Researcher: A tryptophan in a loop near the N-terminus marks this site on a NifU-like protein from Bacillota. The binder is a 90-residue minibinder.

The target sequence is MLGSGWDMDDLSMVYTEIITEHNQDTTNKREIKDPDLKERGHNPSCGDDITLSMKFKGDVIEDLAYEGSGCAISQASTSMMIDLIKGKTIEEALNYVKTFIGMIKKEVTDEKELEKLEDAIALKNISMMPARVKCAVLAWHTLEEAIKKRKKGVSQ

The starting binder is SEREAREEARKYADPEVFRKAAELLEQFLEAKARGDERRAEEAHQKMMASLNHEQRKAFTRMMRREVVERGESYFEAAQRVLRLLIEAGQ

Structure prediction before any mutation:
Amino acid sequence: MLGSGWDMDDLSMVYTEIITEHNQDTTNKREIKDPDLKERGHNPSCGDDITLSMKFKGDVIEDLAYEGSGCAISQASTSMMIDLIKGKTIEEALNYVKTFIGMIKKEVTDEKELEKLEDAIALKNISMMPARVKCAVLAWHTLEEAIKKRKKGVSQ
Amino acid sequence: SEREAREEARKYADPEVFRKAAELLEQFLEAKARGDERRAEEAHQKMMASLNHEQRKAFTRMMRREVVERGESYFEAAQRVLRLLIEAGQ
Repeated sequence: MLGSGWDMDDLSMVYTEIITEHNQDTTNKREIKDPDLKERGHNPSCGDDITLSMKFKGDVIEDLAYEGSGCAISQASTSMMIDLIKGKTIEEALNYVKTFIGMIKKEVTDEKELEKLEDAIALKNISMMPARVKCAVLAWHTLEEAIKKRKKGVSQ
Repeated sequence: SEREAREEARKYADPEVFRKAAELLEQFLEAKARGDERRAEEAHQKMMASLNHEQRKAFTRMMRREVVERGESYFEAAQRVLRLLIEAGQ
């Protein structure tokens, strides 16, 4: 985890609890039968290897789940993302990805905007751990790539 | 808002579970006061483990709101959140 000393500020303690809960939560780690799209995300630096499975109803991401393996941060981030994105439109999902990546890069700092990320805000301070940044963003980049492929297949 | 927090708490109400979590929170505080980091971590882990998946999600979501909105310490926020969860189940 990100650390466990009681010298951490109060918000970091809560963020650690959220990350731990999502890392233990297997609700979103499941197979989707006959998915509309599968997209693999792989991080060779830390060995994370996830595959997102998606079902669409029009522009809505009707179902979203993942399979694979990864470090605690990548799995927690993937779980947080799925909780946030499932049931949203493709355009809403892209906006959430932009906001999340912006948070990681410290380009989005407005707390009101960051609160829109729900539990994923718990990863705000991962930017202070450069070795873990790729773990944290893997699922979000994978989702973005999946959406790009969907838009090409539908619009063309 | 306190109305939104109470509404969320009603979804996960199980006062006996949250009363046990409150006892473990007190053990955490006592260990911190003694400087016993190992026991503090153990008590906190036991507190979180005493909650099921949905209860932990409710607890952590409420905790984030309380710490951000009220600027309270972790302990003060946890006491309030557990009190709200206990009251919702009565």

Modeller: All structures and binding outcomes here are computed predictions, not measurements. Initially, binder helices 2 and 3 meet that tryptophan, Trp6. Helix 4 follows the target from Leu11 to Asp25, and helix 5 contributes Tyr74.

Researcher: Which way does His44Arg, in binder helix 3, move binding?

Modeller: Neither way, by prediction. Histidine touches the target's Trp6 and hydrogen-bonds to its Glu17. Arginine forms a salt bridge with Glu17 but leaves Trp6, perhaps an even trade. His44 stays.

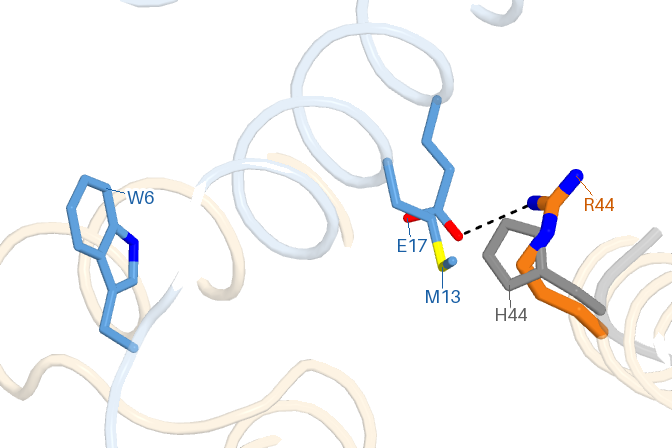
His44Arg near target Trp6 and Glu17, with the old side chain gray, the new one orange and target residues blue. These views use one predicted model apiece and draw its polar contacts as dashes; the text follows the consensus of the predictions, so the two can differ.

Researcher: Should we expect improvement from Ala40Ile in helix 3 with Val67Ile in helix 4?

Modeller: Yes, improvement is expected, and both carry forward. Neither residue at position 40 makes a steady contact, while position 67 shifts from target Leu11 to Asp10. Binder Arg61 gains a salt bridge to target Asp119, and binder Arg64 reaches target Tyr15 and Glu111. Neither mutation can be credited alone.

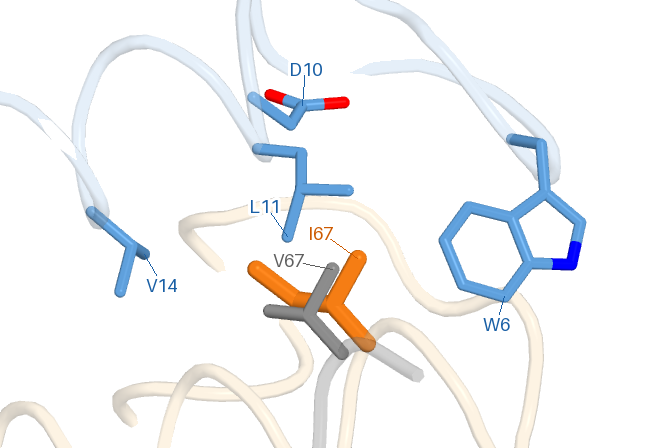
Val67Ile near target Asp10, Leu11 and Val14.

Researcher: Can Tyr74Phe out-bind the best design so far?

Modeller: No, it is predicted to fall far short. Tyrosine lies against target Asp10, Met13, Val14 and Glu17, hydrogen-bonding to Glu17 and, through its backbone, to Asp10. With phenylalanine, the binder cannot be placed reliably, which suggests the hydroxyl's bond to Glu17 matters.

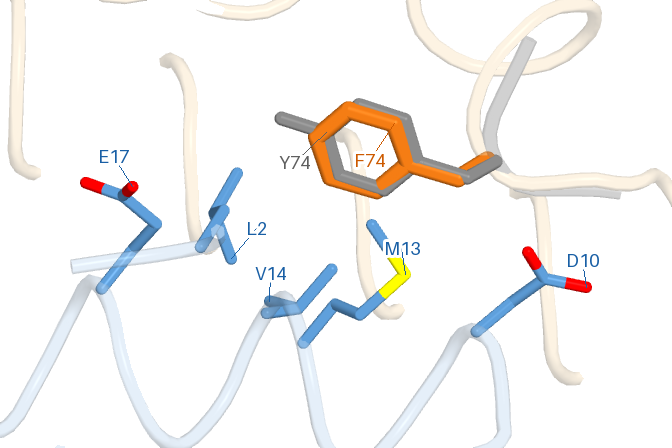
Tyr74Phe near target Asp10, Met13, Val14 and Glu17.

Researcher: How would Arg64His with Val68Lys, both in helix 4, affect complex formation?

Modeller: It is predicted to be disfavoured. Histidine stays against target Tyr15 and Ile121, adding a Leu11 contact and a hydrogen bond to Tyr15, but loses arginine's salt bridges to Glu111 and Glu115. Binder Lys68 still touches Leu11 and pairs with Glu111, apparently without compensating.

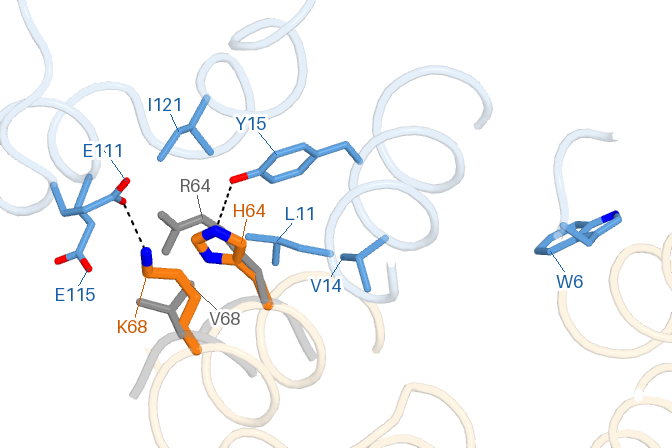
Arg64His and Val68Lys near target Leu11, Tyr15, Glu111 and Glu115.

Researcher: True or false: Tyr74Leu makes a weaker binder.

Modeller: True, far weaker in the prediction, with no dependable bound arrangement. Like phenylalanine, leucine cannot hydrogen-bond to target Glu17 through its side chain, so hydrophobic bulk alone seems insufficient.

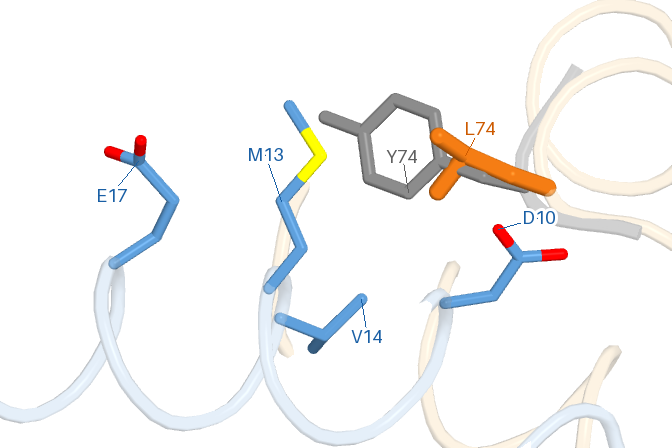
Tyr74Leu near target Asp10, Met13, Val14 and Glu17.

Researcher: In which direction do Phe28Met in helix 2 and Met48Leu in helix 3 take binding?

Modeller: Predicted binding holds level, so neither is kept. Phe28 has no steady contact at this step, whereas methionine reaches target Trp6, as does binder Tyr74. Leucine at 48 preserves the packing against target Glu17. The added contacts bring no evident benefit.

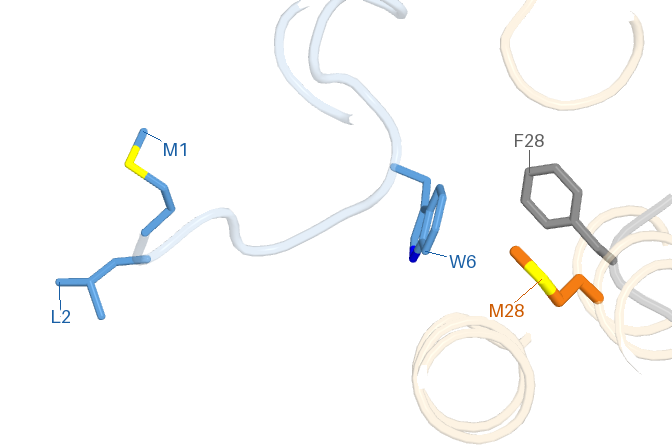
Phe28Met near target Met1, Leu2 and Trp6.

Researcher: If we introduce Arg61Asn in helix 4, should the binder improve?

Modeller: No, expect a decline. Short, neutral asparagine loses the salt bridge to target Asp119. Binder Arg64 also lets go of target Tyr15, Glu111 and Glu115, so Arg61 may help hold this stretch against the acidic patch.

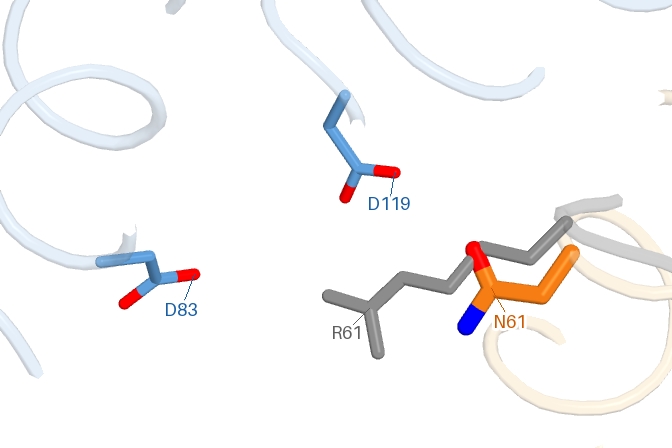
Arg61Asn near target Asp83 and Asp119.

Researcher: Can Thr60Leu, also in helix 4, beat the best design so far?

Modeller: Yes, it is predicted to, and it carries forward. Leucine keeps threonine's contacts with target Glu17 and Ile18 and adds Val14. Covering that hydrophobic surface probably outweighs the packing on Glu17 that binder His44 and Met48 lose.

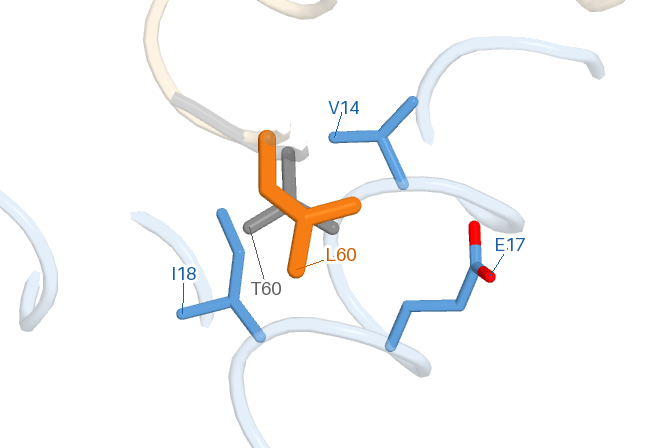
Thr60Leu near target Val14, Glu17 and Ile18.

Researcher: What does Ile40Met do to complex formation?

Modeller: It is predicted to be strongly favoured, making this the best design so far. Isoleucine by now touches target Leu2; methionine instead meets Trp6, and binder Phe28 joins it there. The longer, flexible side chain plausibly fits the indole ring better.

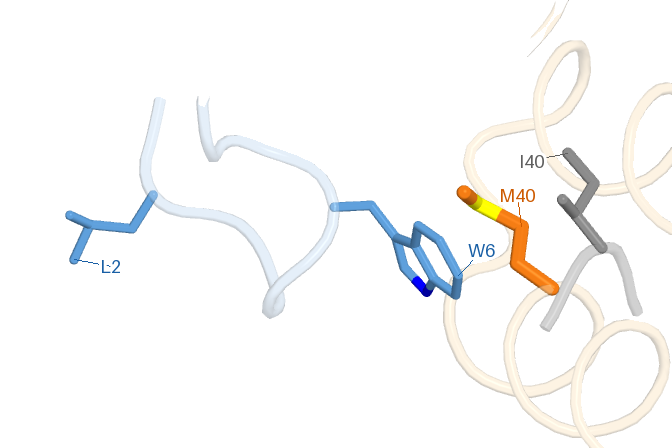
Ile40Met near target Leu2 and Trp6.

Researcher: True or false: Glu72Asp, in a binder loop, weakens binding.

Modeller: False; predicted binding barely shifts. Either acid only grazes target Asp10, so shortening it probably changes little. Glu72 stays.

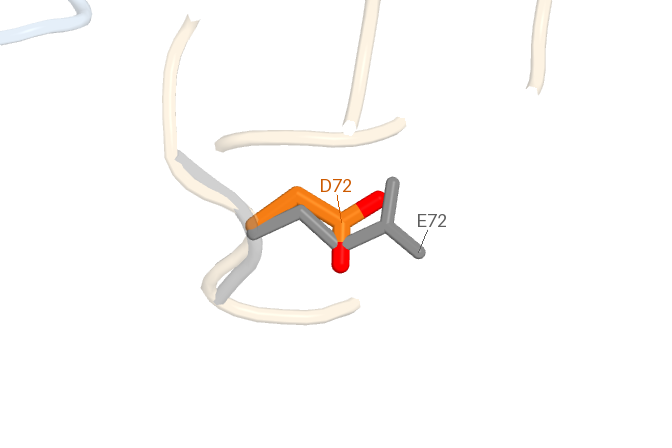
Glu72Asp, with no target residue near enough to draw.

Researcher: Does binding rise or fall with Met48Phe in helix 3 and Arg56Gly in helix 4?

Modeller: Neither, as modelled, and the pair is dropped. Phenylalanine rests on target Glu17, which methionine now hardly reaches, while glycine gives up arginine's salt bridge to target Glu21. The effects may cancel, or both may be small.

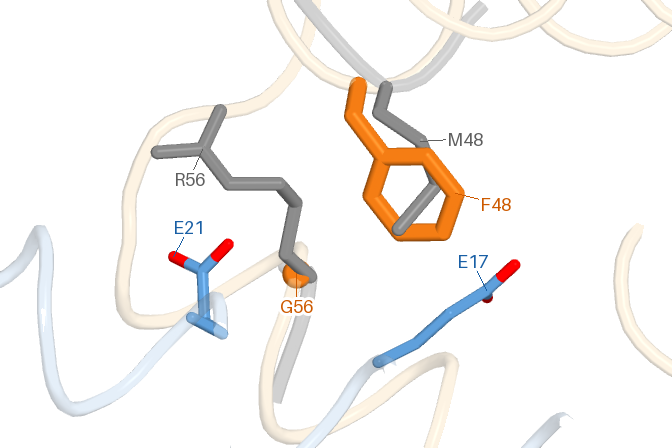
Met48Phe and Arg56Gly near target Glu17 and Glu21.

Researcher: Should we expect a gain from Lys57Tyr in helix 4?

Modeller: No, expect no meaningful change. Both residues lie against target Glu21, His22 and Asp25. Tyrosine's hydrogen bonds to His22 and Asp25 replace lysine's salt bridges to Asp25 and Asp83, suggesting the charge is dispensable. Lys57 stays.

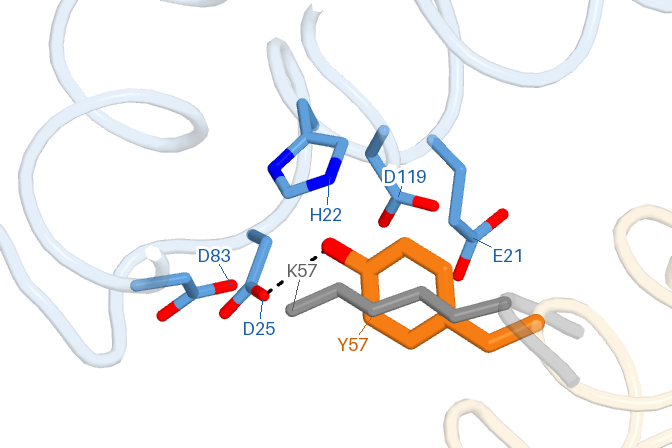
Lys57Tyr near target Glu21, His22, Asp25 and Asp83.

Researcher: Can His53Tyr, early in helix 4, out-bind the best design so far?

Modeller: No, it falls short in the prediction. Tyrosine remains against target Glu21 and Asp25 but loses histidine's hydrogen bond to Glu21 and contact with Gln24. Binder Lys57 loses packing too, perhaps displaced by the larger ring.

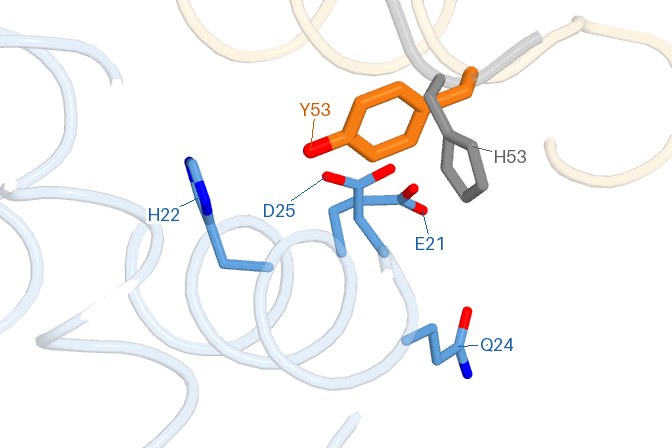
His53Tyr near target Glu21, Gln24 and Asp25.

Researcher: How does complex formation respond to Ile67His?

Modeller: It is predicted to be strongly disfavoured. The contact moves from target Asp10 to Leu11, while binder Val68 loses Leu11 and binder Lys57 loses packing on target His22 and Asp25. A polar ring may fit poorly where valine and isoleucine are accommodated.

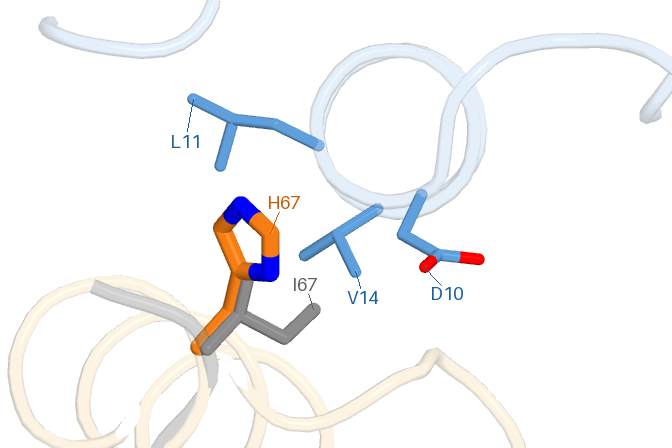
Ile67His near target Asp10, Leu11 and Val14.

Researcher: True or false: Lys57Leu weakens the binder.

Modeller: False; computed binding hardly moves, and lysine is retained. Leucine keeps contact with target Glu21 and His22 without the salt bridges. As with tyrosine, packing seems to suffice.

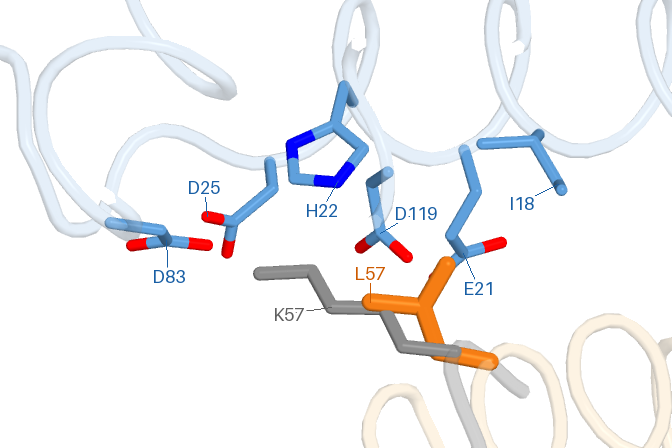
Lys57Leu near target Glu21, His22, Asp25 and Asp83.

Researcher: Which way does binding go with Glu41Ala in helix 3 and Arg64Pro in helix 4?

Modeller: Sharply downward, by prediction. Alanine loses glutamate's hydrogen bond to target Trp6. Proline touches target Leu11 and Val14 in place of Tyr15 and Ile121, forfeits the salt bridges to Glu111 and Glu115, and may distort the helix. This step cannot apportion the damage between the mutations.

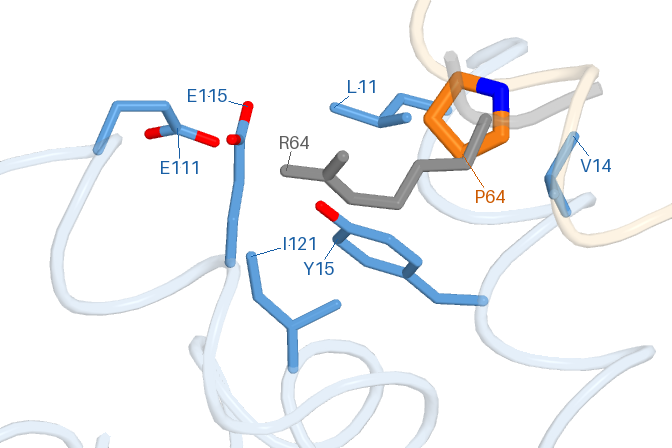
Arg64Pro near target Leu11, Val14, Tyr15, Glu111 and Glu115.

Researcher: Which design is best overall?

Modeller: The one carrying Ala40Met, Thr60Leu and Val67Ile, predicted to bind far better than the start, with a confidently modelled interface.

Its sequence is SEREAREEARKYADPEVFRKAAELLEQFLEAKARGDERRMEEAHQKMMASLNHEQRKAFLRMMRREIVERGESYFEAAQRVLRLLIEAGQ

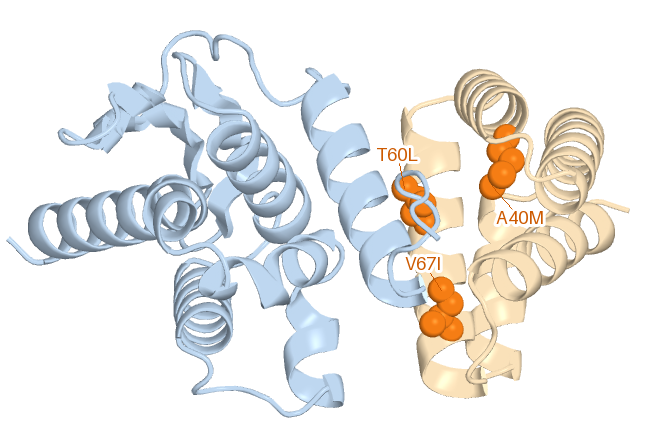
The whole final complex, target pale blue and binder pale orange, with side chains that differ from the start as orange spheres.

Researcher: What does this target want from a binder?

Modeller: The predictions favour methionine at binder position 40 against target Trp6, leucine at 60 over target Val14 and Ile18, and a branched aliphatic residue at 67. For polar contacts, they favour tyrosine at 74 and histidine at 53, hydrogen-bonded to target Glu17 and Glu21 respectively. Arginine at 61 suits target Asp119, and arginine at 64 appears to suit target Glu111 and Glu115, though that evidence comes from paired mutations.

Binder positions 44, 57 and 72 tolerate the replacements tried. The predictions argue against removing the hydroxyl at 74, giving up the arginines facing the acidic patch, or placing tyrosine at 53, histidine at 67 or, probably, proline within helix 4.